How can a binder cover an oily, aromatic surface while satisfying the charges around it? That is the problem posed by this site on a WXG100 family type VII secretion target from Streptosporangiaceae. All structures and outcomes here come from a predictive model, not from measurement, and real binding may differ.

Target sequence: MSGPQDQVLIDWKSIRELAVLFDRLGDDVVRRKRAATSLGSAAGLVGGDEEGRAFAEWYTDGFDSLTGAMTRIAEKNFTWAGDLRDFDKLWDHLEHKIISTLPEIPDIPAPPIPQAPPRGVGA

The starting design, a 74-residue minibinder: MSERALERLEAALDRADRAPSFGDHDSEDLKAVAELVEEAVDNGEIDVATGIAFLEAFLRIFQRLARRFLRRRR

Predicted starting complex, target first:
């Protein structure tokens, strides 16, 4: 079901605020991951016997699996924030390009354009 | 997924919370849980906060088991 507006109106303030939100969500995930112990990163302190090495391998694999998922979720949030910022920049550039080529502006009476040569010829 | 990822995660969490032995946990189970959480977040089945809460709960249990092992070896 289409909404009341088929045309997508981009609210640049909302886009920038949404990008900030995704960055904050990603930062929050990173902060929560950092609160975890660093036992996996300190695997060399467990000792060199067979049982110690088996523990270090098991702990590292499990720790990396869980924290890796946290990292990837954070990275996706940062990617969304970056994509929104890139979209904002692209649309701002496109908007300036469109404004500079449009002869009519709704808030100002469009100046009458004398029958100008066809645009495709003058390119 | 016809069944909710949330039900599978809750069941997995309950099993992990009851695990008595450090050596019985396979890293493949933790990998599967992590992938399930990540996929559920990606698909919008659970939100980011819920997904992270599950990962934190599993990490807490995992760290408790690790701490017991290290204490016993001392």
């Amino acid at each position: 079901m289409s909404g009341p507006q088929d045309q997508v109106l981009i609210d640049w303030k909302s886009i920038r605020e949404l990008a900030v939100l995704f960055d904050r969500l990603g930062d929050d995930v990173v902060r929560r991951k950092r609160a975890a112990t660093s036992l996996g990163s300190a695997a060399g302190l467990v000792g060199g016997d067979e049982e110690g090495r088996a523990f270090a391998e098991w702990y590292t694999d499990g720790f990396d699996s869980l924290t890796g998922a946290m990292t990837r979720i954070a990275e996706k949030n940062f990617t969304w924030a970056g994509d929104l910022r890139d979209f904002d920049k692209l649309w701002d550039h496109l908007e300036h390009k469109i404004i500079s080529t449009l002869p009519e502006i709704p808030d100002i009476p469009a100046p009458p354009i004398p029958q100008a040569p066809p645009r495709g010829v003058g390119a | 997924m016809s069944e909710r990822a949330l039900e599978r995660l809750e069941a997995a969490l309950d099993r992990a919370d009851r695990a008595p032995s450090f050596g019985d946990h396979d890293s493949e189970d933790l990998k599967a849980v992590a992938e399930l959480v990540e996929e559920a977040v990606d698909n919008g089945e659970i939100d980011v906060a819920t997904g992270i809460a599950f990962l934190e709960a599993f990490l807490r249990i995992f760290q408790r088991l690790a701490r017991r092992f290290l204490r016993r070896r001392r």

The binder lays its second and third helices against the target's helices. Each mutant is compared with the parent sequence, meaning the best design so far. Residues belong to the binder unless labelled as the target's.

## Mutant 1

Q: What does L55F do in helix 3?

A: The modelled interface deteriorates. L55 rests on target A69 and M70, and the ring also reaches target L66 and I73. Wider contact does not help, perhaps because leucine's shape fits better.

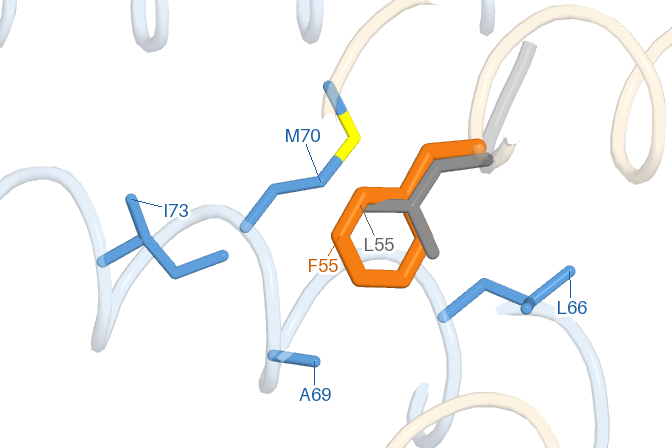
L55F (old side chain gray, new orange) with target L66, A69, M70 and I73 in blue. Here and below, any dashes link polar atoms that lie close in one sampled model; the text follows the consensus of the predictions, so the two can differ.

## Mutant 2

Q: How do F22A, L55Q and F69G fare together?

A: A much weaker binder is expected. Loop residue 22 loses target F55, polar Q55 loses target A69, and glycine gives up target E51 and F55. The combined loss of hydrophobic cover is the likely cause.

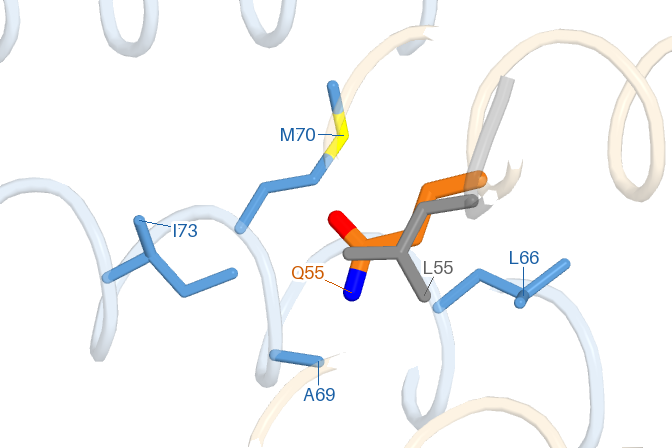
L55Q with target L66, A69, M70 and I73.

## Mutant 3

Q: What follows from I52Y, Q63D and A66M in helix 3?

A: This mutant is expected to be a weaker binder. Y52 hydrogen-bonds to target D28 and R32 but leaves target M70 and I73. D63 meets target L39, and M66 extends to target A42, A43 and V46. Losing isoleucine's hydrophobic packing may outweigh these gains.

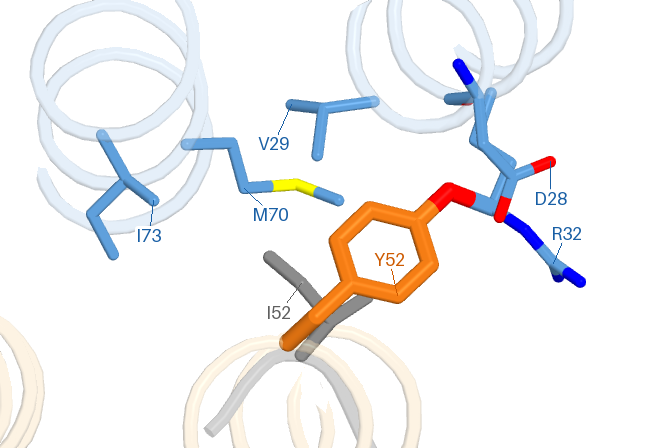
I52Y with target D28, V29, R32, M70 and I73.

## Mutant 4

Q: What happens with E56M in helix 3?

A: The modelled interface gets worse. Methionine touches target R32 and M70 but cannot keep glutamate's salt bridge to R32, and the pose shifts. That charge pair probably helps position the binder.

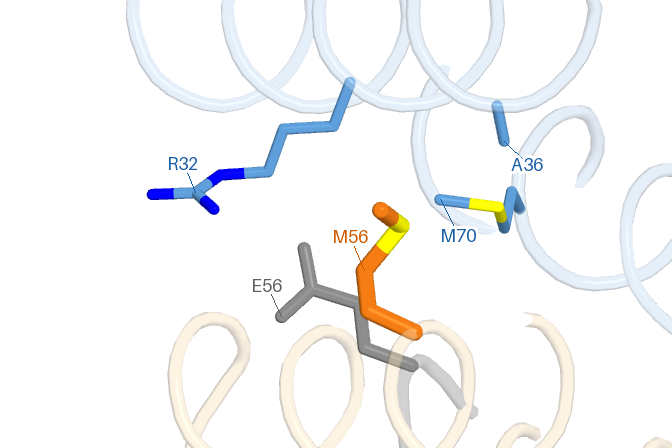
E56M with target R32, A36 and M70.

## Mutant 5

Q: What comes of K31Y, E38K and A66L?

A: Predicted binding stays about level. Y31, like lysine, only grazes target S65. K38 puts a like charge beside target R72, though E35 takes over the salt bridge, while L66 adds contact with target A42. Gains and losses may cancel.

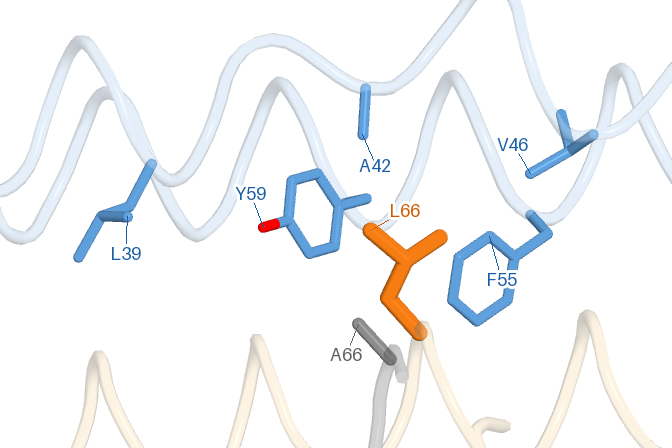
A66L with target L39, A42, V46, F55 and Y59.

## Mutant 6

Q: How does the binder take F22H, H25E and R71A?

A: The modelled interface holds steady. H22 lets go of target F55 and W58, suggesting this loop contact is dispensable. E25 keeps the backbone hydrogen bond to target W58, and position 71 makes no lasting contact either way.

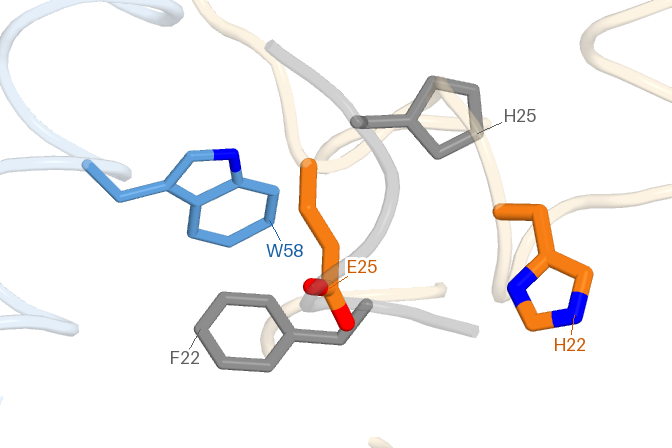
F22H and H25E with target W58.

## Mutant 7

Q: What does the charge reversal E56K do?

A: The modelled interface deteriorates sharply. The salt bridge to target R32 disappears, the pose shifts, and I52 loses target V29 and R32. Repulsion from the arginine could explain why lysine fares worse than neutral methionine.

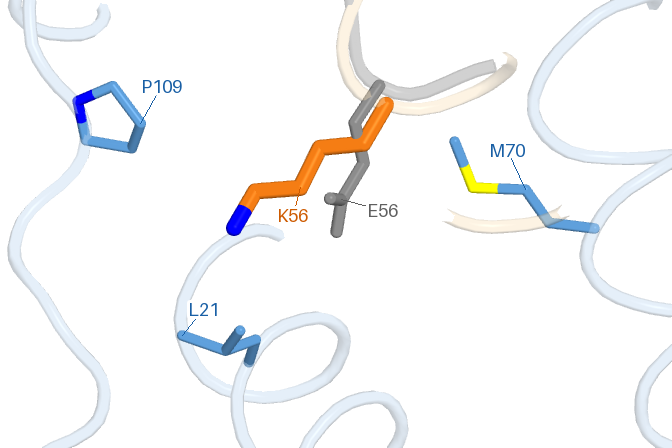
E56K with target L21, M70 and P109.

## Mutant 8

Q: What is the effect of D42S in helix 2?

A: Little difference in binding is expected. A hydrogen bond replaces the salt bridge to target K76, so a neutral polar partner seems enough here.

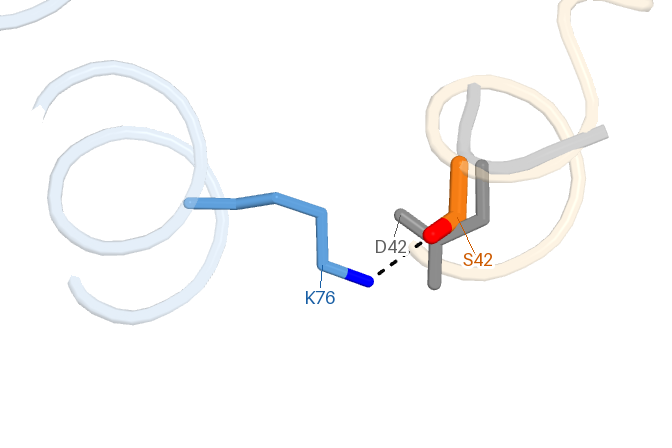
D42S with target K76.

## Mutant 9

Q: How does F69Y fare late in helix 3?

A: The prediction is essentially unchanged. Either ring lies against target E51 and F55, and the hydroxyl finds no new partner.

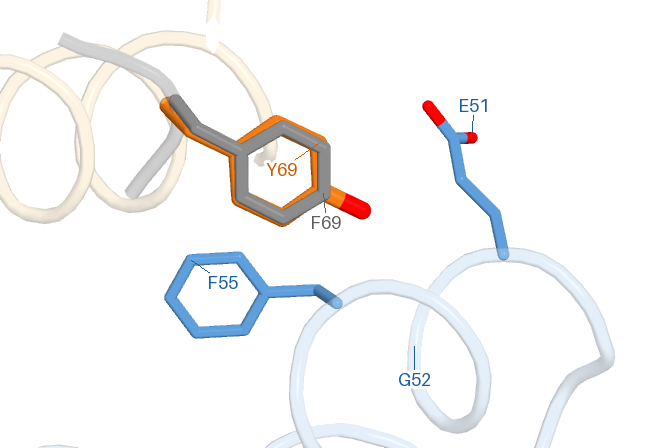
F69Y with target E51, G52 and F55.

## Mutant 10

Q: What do S27N, A34R and E56M do together?

A: Weaker binding is expected. N27 hydrogen-bonds to target W58 and D61. R34 does so to target S65, but brings positive charge near target R72. M56 again removes the bridge to target R32, a change that is unfavorable even alone.

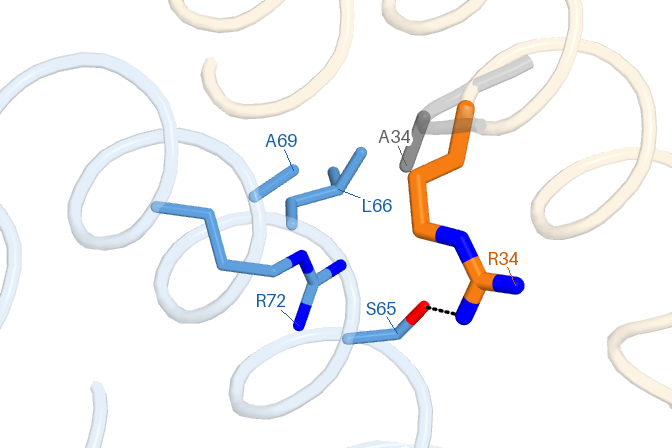
A34R with target S65, L66, A69 and R72.

## Mutant 11

Q: What happens with L65R in helix 3?

A: The modelled interface improves, and this becomes the parent sequence. Leucine hardly reaches target W58, whereas arginine lies against it. A long, positively charged side chain suits a tryptophan ring, which may explain the gain.

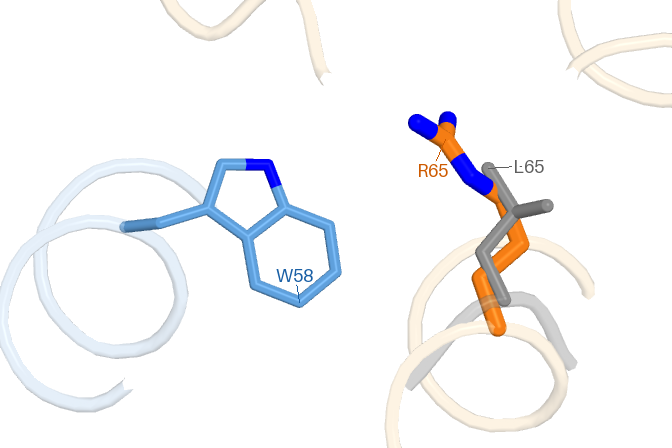
L65R with target W58.

## Mutant 12

Q: What does F22L do in the loop?

A: Expected binding is much the same. Leucine keeps target F55 and W58 but loses target A54. R65 also slips off target W58 without evident cost, so that contact may not fully explain the previous gain.

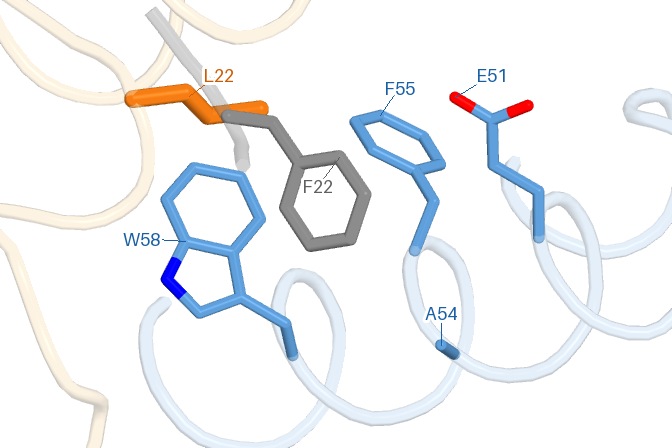
F22L with target E51, A54, F55 and W58.

## Mutant 13

Q: What results from K31R, A34I and E56Q?

A: The mutant is expected to be a weaker binder. R31 makes no lasting contact, and I34 adds target A69. Q56 hydrogen-bonds to target R32 without pairing its charge, a plausible cause given the other changes at 56, though not isolated here.

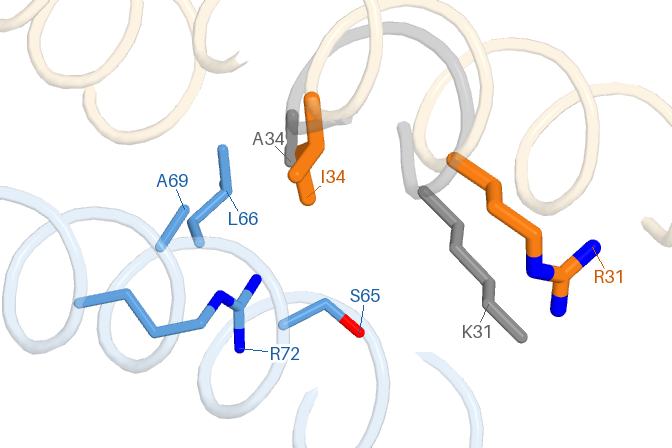
A34I and K31R with target S65, L66, A69 and R72.

## Mutant 14

Q: How does F62I fare in the middle of helix 3?

A: It is expected to be a stronger binder and becomes the parent sequence. Isoleucine keeps target W58, Y59 and F63 while releasing target G62. L30, L55 and L59 gain contacts, suggesting that the smaller side chain lets the helices settle together.

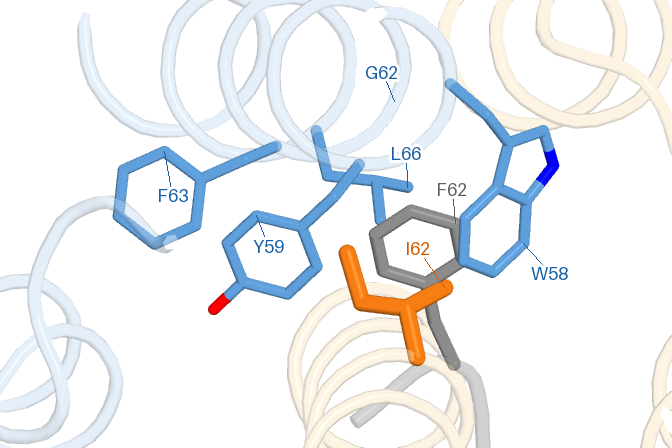
F62I with target W58, Y59, G62, F63 and L66.

## Mutant 15

Q: What comes of A34W, L59Y and F69R?

A: The modelled interface deteriorates severely, and the binder cannot be placed reliably. In the parent sequence, A34 and L59 both touch target L66, while F69 covers target V46 and F55. Crowding or lost hydrophobic packing could be responsible, but the new contacts are unknown.

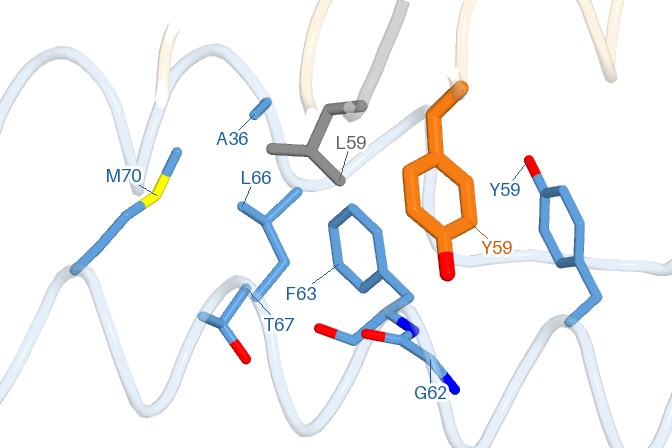
L59Y with target A36, Y59, G62, F63, L66, T67 and M70.

## Mutant 16

Q: What do K31R, A49D and A66L do together?

A: The modelled interface improves, and all three enter the parent sequence. R31 only brushes target S65. D49 forms a salt bridge with target R32, which alanine scarcely reached, and L66 adds target A42 to its contacts with target F55 and Y59. The charge pair and fuller packing may both contribute.

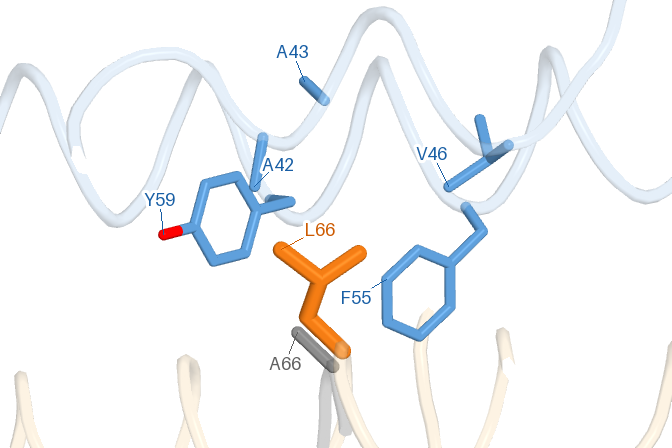
A66L with target A42, A43, V46, F55 and Y59.

## Mutant 17

Q: What follows from D26S, I62L and L66R?

A: Predicted binding barely moves. Position 26 stays marginal to target W58, and L62 regains target G62. R66 trades target A42 for L45 while keeping target F55 and Y59, its long stem perhaps standing in for leucine.

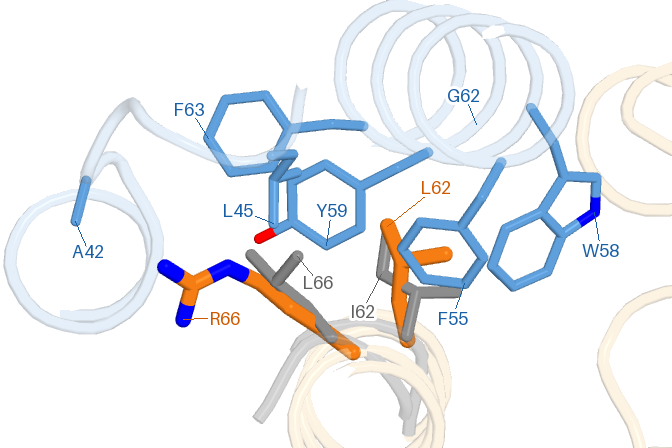
I62L and L66R with target A42, L45, F55, W58, Y59, G62 and F63.

## Mutant 18

Q: What does R31N do in helix 2?

A: The modelled interface is about as good as before. Asparagine hydrogen-bonds to target S65, which arginine only skims, but a bond at this edge may merely replace one to water.

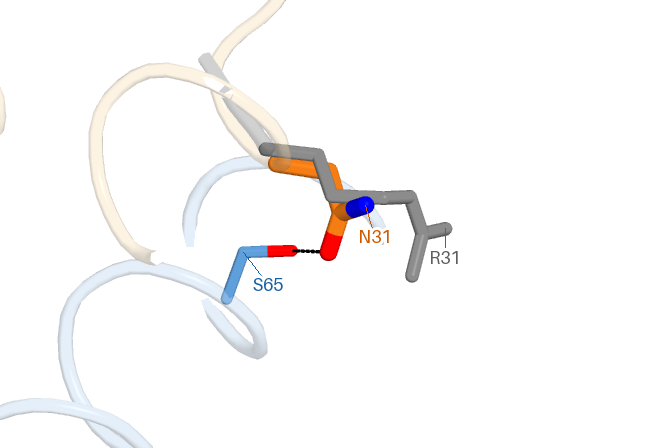
R31N with target S65.

## The resulting design

Mutant 16 is the best overall, carrying K31R, A49D, F62I, L65R and A66L. It is expected to be a much stronger binder than the starting design, and its interface is modelled with confidence.

Final sequence: MSERALERLEAALDRADRAPSFGDHDSEDLRAVAELVEEAVDNGEIDVDTGIAFLEAFLRIIQRRLRRFLRRRR

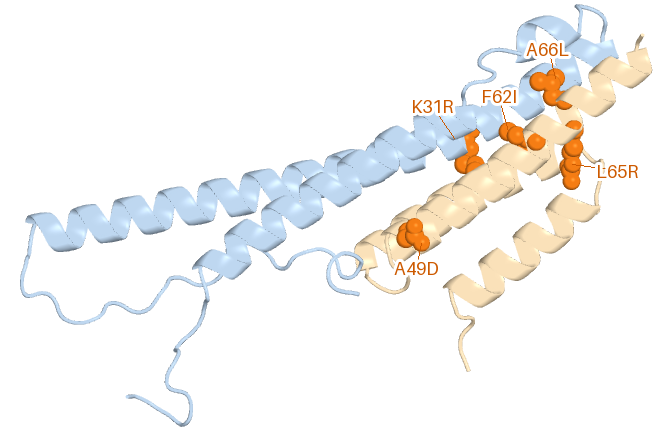
The final complex, with the target pale blue, the binder pale orange and side chains that differ from the start as orange spheres.

## What this target wants

The predictions favor a hydrophobic stripe along helix 3. Aliphatic I52, L55 and L59 cover the patch around target L66, M70 and I73. Against the target's aromatic F55, W58, Y59 and F63, they favor isoleucine over phenylalanine at 62, arginine at 65 and a long side chain at 66, with phenylalanine or tyrosine at 69.

Among the charges, the clearest preference is glutamate at 56 facing target R32, possibly reinforced by D49. Positions 22, 31 and 42 appear tolerant.

The predictions argue against neutralizing or reversing the charge at 56 and against phenylalanine at 55. With less certainty, since these changes come only in groups, they also disfavor bulky residues at 34, 52 and 59, and losing the ring at 69.